The surface this binder covers has two faces. One is a helix that runs into a loop, offering a tyrosine and a few greasy side chains ringed by charged ones. The other is a glycine-flanked loop leading into a short, lysine-rich helix. The target is the ATP-dependent DNA helicase UvrD2 from Pelotomaculum, possibly just one domain of it. The binder is a minibinder of 88 residues. Everything described here, structures and changes in binding alike, is computed; nothing has been measured.

Target sequence: MKQGGLSTPCSNLEPYAHFNTFCACAKEEVIISKNGKEDLVRELKRFRLIKSREESIAVYLIFNKEEMDALITAYPTSEDELLKEKGFGKIKVGKYGKDILEIFKE

Starting binder sequence: SEEEEEEEEEDKLSEEEKIFVRAVRAVANAMDNGSGSAKKILASAEKLIEALEEFKKNNPDSKAIDSLIKYLTRFIAIFRKLIELSDD

The predicted pose of the binder on its target:
């Protein structure tokens, strides 16, 4: 019974041959986080657009795609955590930090 | 009725505009990190403003350069205030 582990309903069936293929079925519920990522991208882009219009500057000067993706991965919940992210120092956190953290709340 | 028509941001810029974006981002990051060379950072930022203004004379339609000038000018103003309050 070499494939009784065909319990892939809990995973996205990664094509890579991993050493931990059997552990890939640990029922990690990552699917919901992927939908949450799309919501975060939408909210961050919306915030960026609003600020870009308020300041009359291009959206990528608020933050660019790499910075946005890093924020989503880090999921900061405090200004101290936000300050650790590349592109978010004292000035940017002072300008945008409160609003960004509200997006990640909940 | 919002449009999700935000642009592909930096990818549509000319190569010269991309160079300026990188330069402005680097100087702003130096201000943001609060390095110990506040006077040198300000001097570099002001020289970059002059370079942006010069580029704009030859490229008056560049909205990217206008954005960079506005952004860096605001960053400089905030940084100067931080310097006045800080004496590290």

In the starting model, the binder's helix 1 and helix 2 meet the target's Y60 through E10, V21 and R25. At the end of helix 2, D32 hydrogen-bonds to the backbone of G89, K90, I91 and K92. Helix 4 runs across both faces: S67, L68, K70, Y71 and R74 cover target residues from E55 to L61, while F75, I78, F79 and L82 gather around I91. Each candidate below changes two positions of the template, the best design so far.

Entry S67A with F75N — predicted effect: strongly unfavorable for binding. Both positions are on helix 4. S67 rests against the target's I57 and hydrogen-bonds to the backbone of A58; A67 keeps the first contact and loses the second. F75 covers I91 and K92, whereas N75 only grazes I91, and the binder's L82 also lets go of I91. A likely factor is the lost hydrogen bond, since alanine has no polar group in its side chain to replace it. The template stays as it was.

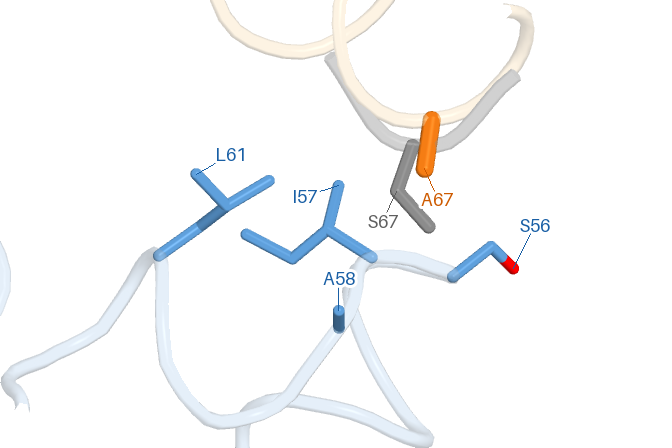
Close-up of S67A on the binder, with the old side chain in gray, the new one in orange and target residues S56, I57, A58 and L61 in blue. The close-ups each come from a single predicted structure, whose polar contacts are dashed; the text follows the consensus of the predictions, so the two can differ.

A change is made to the binder: E10Q on helix 1 and L68M on helix 4. The predicted outcome for binding is a large decline. In the template, E10 lies against the target's Y60 and L68 against L61. The candidate's model is too uncertain to show what replaces those contacts. Both new side chains are similar in size to the old ones, so the contacts alone don't explain so large a drop. The template is unchanged.

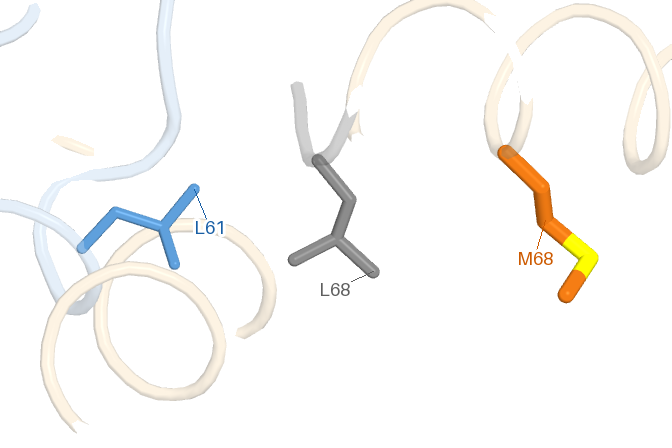
Close-up of L68M, laid onto the earlier design's pose, beside target residue L61.

Flagging E9R with E10N — probably much looser than the template, the model suggests. These neighbors sit on helix 1, where E9 just reaches the target's Y60 and E10 lies against it. No reliable arrangement emerges for R9 or N10. One plausible reason is charge: two acidic side chains give way to a basic and a neutral one, close to the target's R48 and K65. The template is kept.

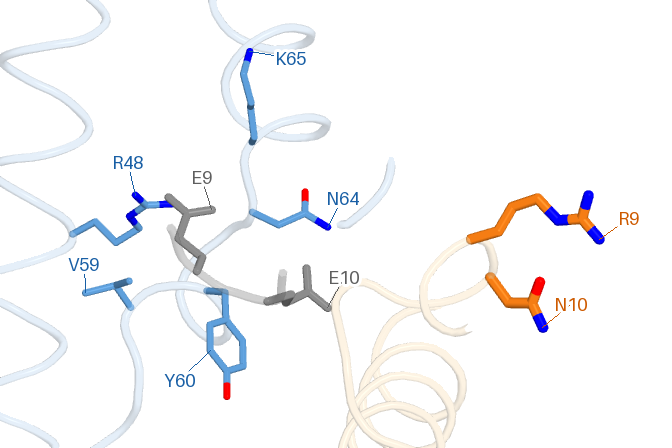
Close-up of E9R and E10N, laid onto the earlier design's pose, with target residues R48, V59, Y60, N64 and K65.

Entry D32N with S67A — predicted effect: strongly unfavorable for binding. D32, on helix 2, hydrogen-bonds to the backbone of four target residues, G89 through K92, and its own backbone bonds with that of K90. S67 holds I57 and the backbone of A58. The new contacts can't be read with any confidence. Asparagine is nearly the same size as aspartate but carries no charge, which may matter beside the target's lysines. Neither substitution is carried forward.

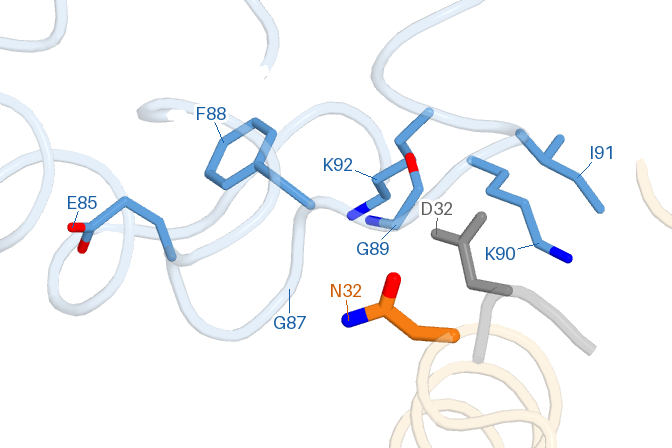
Close-up of D32N, laid onto the earlier design's pose, with target residues E85, G87, F88, G89, K90, I91 and K92.

A change is made to the binder: E9R and E10H, both on helix 1. The predicted outcome for binding is a large decline. E10's contact with the target's Y60 is again at stake, along with E9's lighter touch on the same residue. The modelled complex is not settled enough to place R9 or H10. As with the earlier R9 candidate, the loss of negative charge near R48 and K65 is a reasonable suspect, though the two positions can't be separated. The template holds.

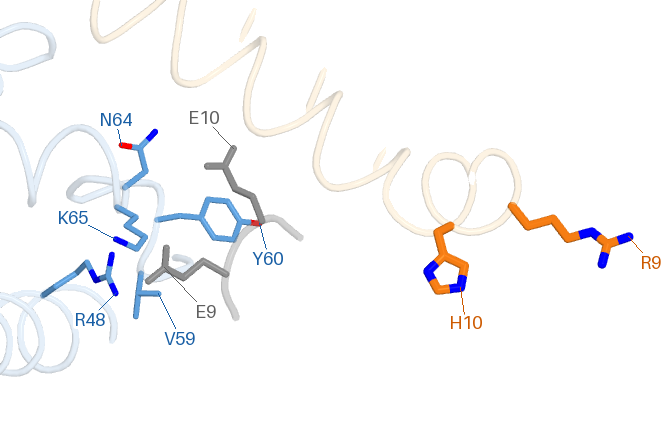
Close-up of E9R and E10H, laid onto the earlier design's pose, with target residues R48, V59, Y60, N64 and K65.

Flagging V21A with R74K — probably much looser than the template, by prediction. V21, on helix 2, lies against the target's Y60. R74, on helix 4, covers E55 and forms a salt bridge with it. The model gives no dependable view of A21 or K74. Lysine keeps the positive charge, but alanine is smaller than valine and offers Y60 less nonpolar surface, which may contribute. Both are dropped.

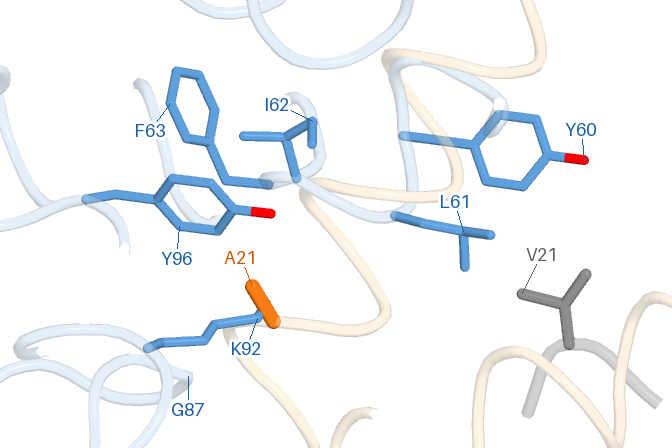
Close-up of V21A, laid onto the earlier design's pose, with target residues Y60, L61, I62, F63, G87, K92 and Y96.

Entry K70F with F75A — predicted effect: unfavorable for binding. On helix 4, K70 sits against the target's S56, and F70 spreads wider, over E55, S56 and I57. F75 covers I91 and K92, while A75 has no lasting contact with the target. The gain at one position doesn't make up for whatever is lost, and a greasy ring placed beside the polar E55 and S56 may be a poor match. The template remains.

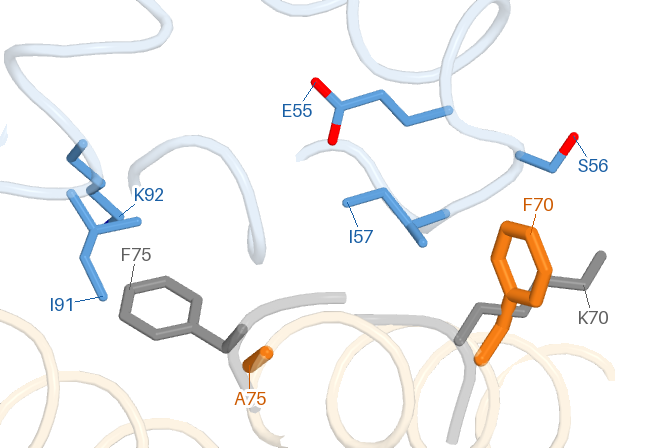
Close-up of K70F and F75A, with target residues E55, S56, I57, I91 and K92.

A change is made to the binder: K70R and F75N, both on helix 4. The predicted outcome for binding is an improvement. R70 still rests against the target's S56 and now also hydrogen-bonds to its backbone. N75 merely skims I91, where F75 had covered I91 and K92. The new hydrogen bond is the likeliest source of the gain, though the pair was only tested together. N75 also appeared in the first candidate, alongside S67A, so it is at least tolerated here. R70 and N75 both join the template.

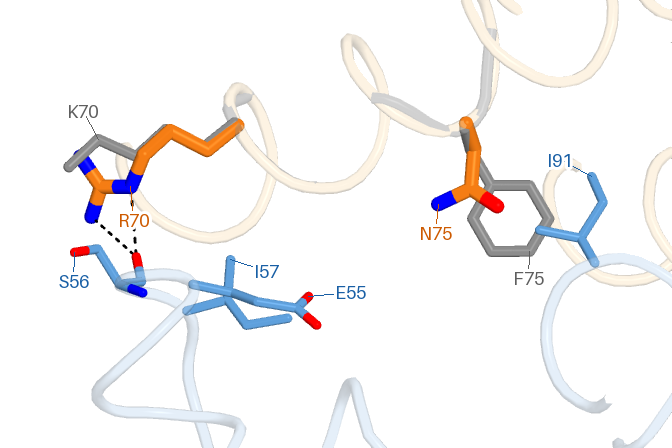
Close-up of K70R and F75N, with the old binder laid onto the new pose and target residues E55, S56, I57 and I91.

Flagging D32F with L82F — probably much looser than the template, the computation indicates. D32 anchors helix 2 to the backbone of G89 through K92, and L82 on helix 4 lies against K90 and I91. The candidate's contacts are too poorly defined to compare. Phenylalanine has neither the charge nor the hydrogen-bonding groups of aspartate's side chain, a probable cost at position 32. The template stays.

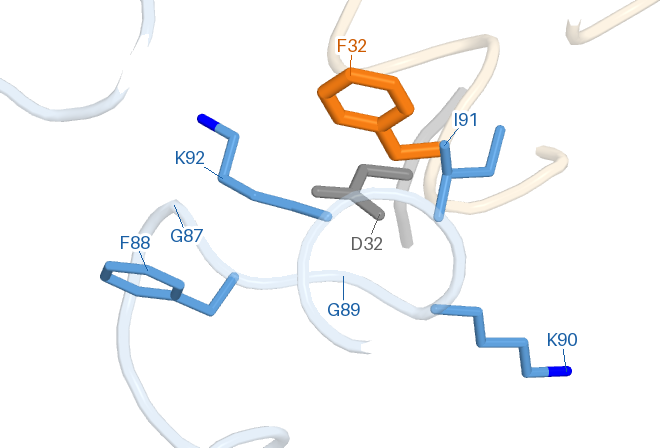
Close-up of D32F, with target residues G87, F88, G89, K90, I91 and K92.

Entry Y71N with I78S — predicted effect: strongly unfavorable for binding. Both are on helix 4. N71 still meets the target's I57 and L61, and S78 still meets I91, so the list of partners at these positions looks intact. Elsewhere, D32 loses its contact with I91, its hydrogen bond to the backbone of K92 and its backbone bond with K90. Two smaller, polar side chains probably cover these greasy target residues less well. The template is unchanged.

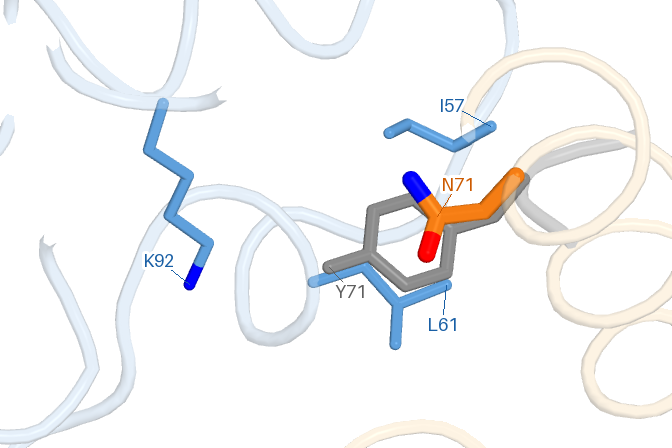
Close-up of Y71N, with target residues I57, L61 and K92.

A change is made to the binder: V21P and N33L, both on helix 2. The predicted outcome for binding is a large decline. V21 lies against the target's Y60, and N33 only brushes G89. No trustworthy placement is available for P21 or L33. Proline tends to disrupt helices, and position 21 is within one, so damage to the binder's own shape is a fair guess. The template carries on without either.

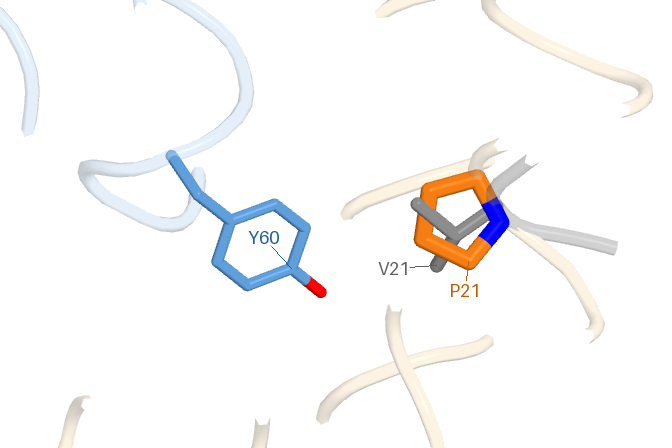
Close-up of V21P beside target residue Y60.

Flagging S67A with L68S — probably much looser than the template, as modelled. On helix 4, A67 keeps its contact with the target's I57 but gives up the hydrogen bond to the backbone of A58. S68 scarcely reaches L61, which L68 had covered. R25 picks up contact with L61, and Y71 gains a hydrogen bond to its backbone, yet these don't rescue the candidate. Serine is small and polar, a weak partner for a leucine. The template is kept.

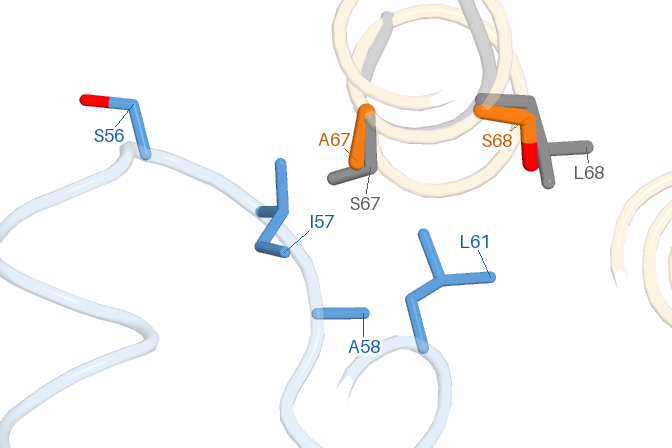
Close-up of S67A and L68S, with target residues S56, I57, A58 and L61.

Entry M31K with R70K — predicted effect: strongly unfavorable for binding. K31, on helix 2, hydrogen-bonds to the backbone of the target's L83, E85 and F88, where M31 made only slight contact with K90 and I91. K70, back to the starting residue, keeps the hydrogen bond to S56 but not the closer contact. N29 and Y71 gain contacts too. Next door, however, D32 loses its hydrogen bond to the backbone of G89 and its backbone bond with K90. The new bonds may come at the expense of that anchor. R70 stays in the template.

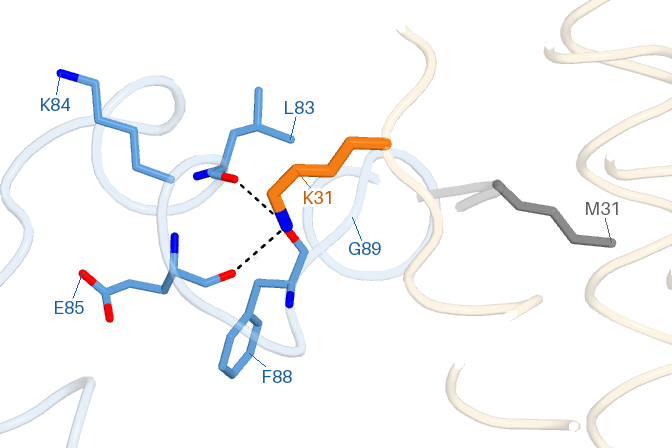
Close-up of M31K, with the old binder laid onto the new pose and target residues L83, K84, E85, F88 and G89.

A change is made to the binder: E10V on helix 1 and G34Q in the loop after helix 2. The predicted outcome for binding is an improvement. V10 rests against the target's Y60, as E10 did, and Q34 just reaches K90, where G34 made no steady contact. Valine is nonpolar, unlike the glutamate it replaces, and probably suits the tyrosine's ring better. The share owed to Q34 is unknown. Both substitutions enter the template.

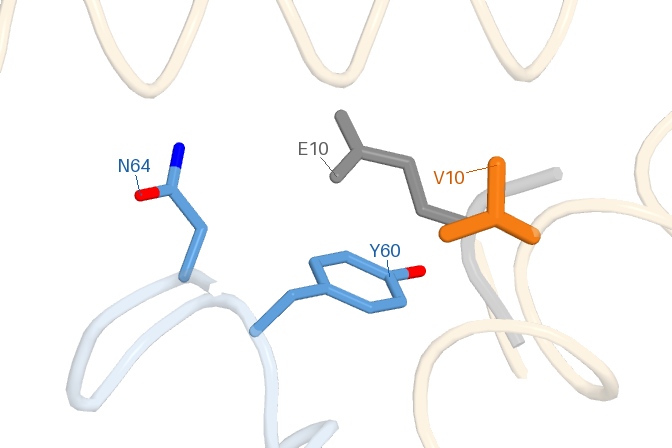
Close-up of E10V, with target residues Y60 and N64.

Flagging E4V with V21F — probably looser than the template, by prediction. V4, in the loop before helix 1, makes no steady contact with the target, and neither did E4. F21 covers Y60 and adds L61, but R25, also on helix 2, loses its hydrogen bond to the backbone of Y60 and its contact with N64. The larger ring may crowd the arginine out. Neither change is kept.

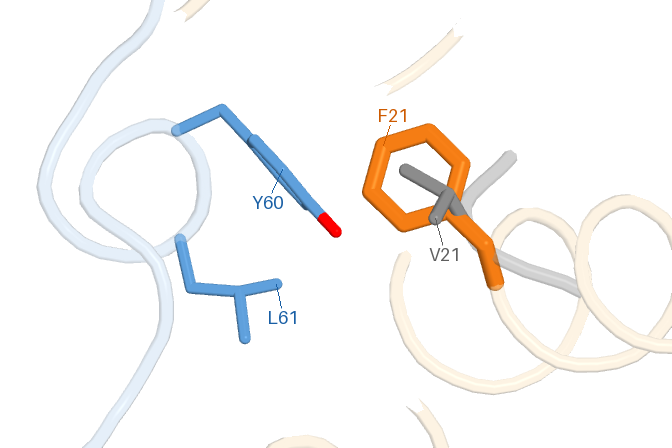
Close-up of V21F, with target residues Y60 and L61.

Entry D32V with R74Y — predicted effect: strongly unfavorable for binding. D32 still ties helix 2 to the backbone of G89 through K92, and R74 on helix 4 now hydrogen-bonds to the backbone of E55. The model can't say with confidence where V32 and Y74 end up. Valine's side chain can't form hydrogen bonds, which is a likely part of the loss. The template stands.

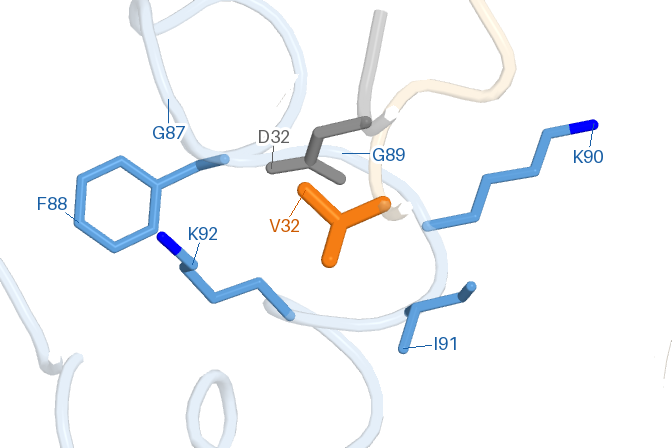
Close-up of D32V, with target residues G87, F88, G89, K90, I91 and K92.

A change is made to the binder: E4V and E5D, both in the loop before helix 1. The predicted outcome for binding is an improvement. V4 now rests against the target's L49, where E4 had no steady contact. D5 makes none, while E5 had lightly touched L49 and V59. A nonpolar side chain meeting a leucine is a sensible explanation, though E5D may also contribute. V4 and D5 are carried forward.

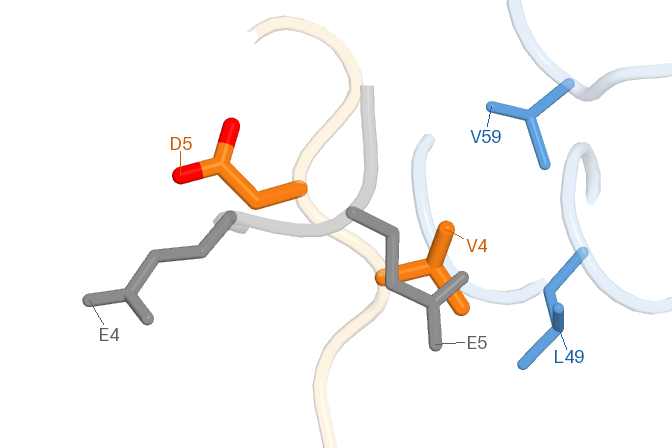
Close-up of E4V and E5D, with the old binder laid onto the new pose and target residues L49 and V59.

Flagging E6M with Y71F — probably looser than the template, the model suggests. E6, on helix 1, forms a salt bridge with the target's R48 and hydrogen-bonds to the backbone of K65. M6 touches more residues, including V59, but makes neither of those polar links. F71 covers I57 and L61 just as Y71 did. Losing a negative charge between two basic residues is the probable cost. The template is unchanged.

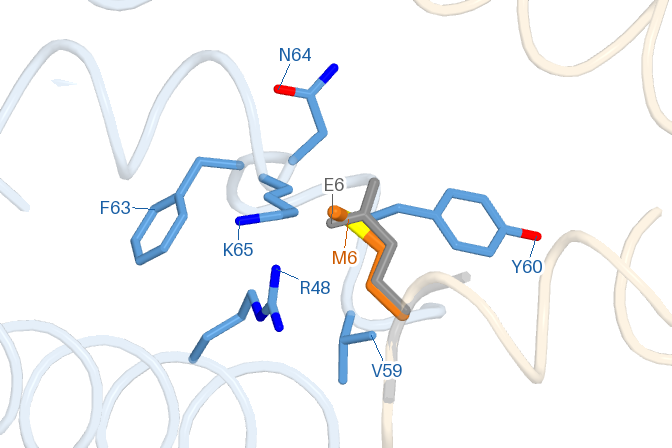
Close-up of E6M, with target residues R48, V59, Y60, F63, N64 and K65.

Entry V4A with E9M — predicted effect: neutral for binding. A4 gives up L49 and only skims R48, while M9 keeps E9's contact with Y60. Alanine's smaller side chain may cost a little that methionine returns, but the pair can't settle that. With no clear gain, V4 and E9 stay.

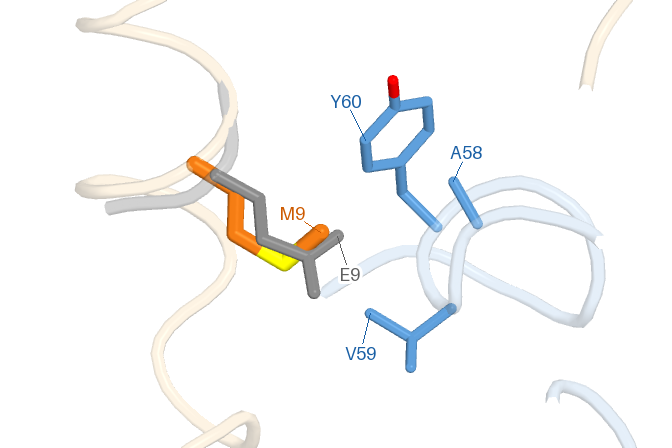
Close-up of E9M, with target residues A58, V59 and Y60.

The best design is therefore the template with V4, D5, V10, Q34, R70 and N75, and it is predicted to bind far better than the start.

Final binder sequence: SEEVDEEEEVDKLSEEEKIFVRAVRAVANAMDNQSGSAKKILASAEKLIEALEEFKKNNPDSKAIDSLIRYLTRNIAIFRKLIELSDD

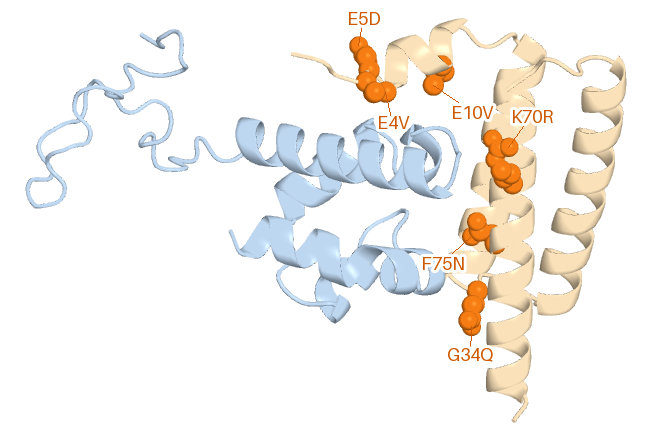
The whole final complex, with the target in pale blue, the binder in pale orange and the side chains that differ from the start as orange spheres.

What does this target want from a binder? Around G89 to K92, the predictions favor an aspartate at position 32: asparagine, phenylalanine and valine all came with large predicted losses, though each had a partner substitution. At position 67 they favor serine, whose hydrogen bond to the backbone of A58 disappears in both alanine candidates with readable contacts. Position 70 does best with arginine, which both touches S56 and bonds to its backbone.

Y60 is the center of the greasy patch. Valine is favored at position 10, where glutamine, asparagine and histidine all fared badly in their pairs, and at position 21, where alanine, proline and phenylalanine did too. Leucine at 68, tyrosine at 71 and isoleucine at 78 suit L61, I57 and I91, and small polar replacements there are best avoided. Near R48 and K65, a glutamate at position 6 looks valuable, and arginine at position 9 looks risky.

Other positions are more forgiving. Position 75 tolerates asparagine despite its lost contacts, and position 4 may accept valine or alanine. Above all, the predictions favor protecting the existing anchors: new contacts at positions 21 and 31 appeared alongside losses at R25 and D32, and those candidates were predicted to bind less well.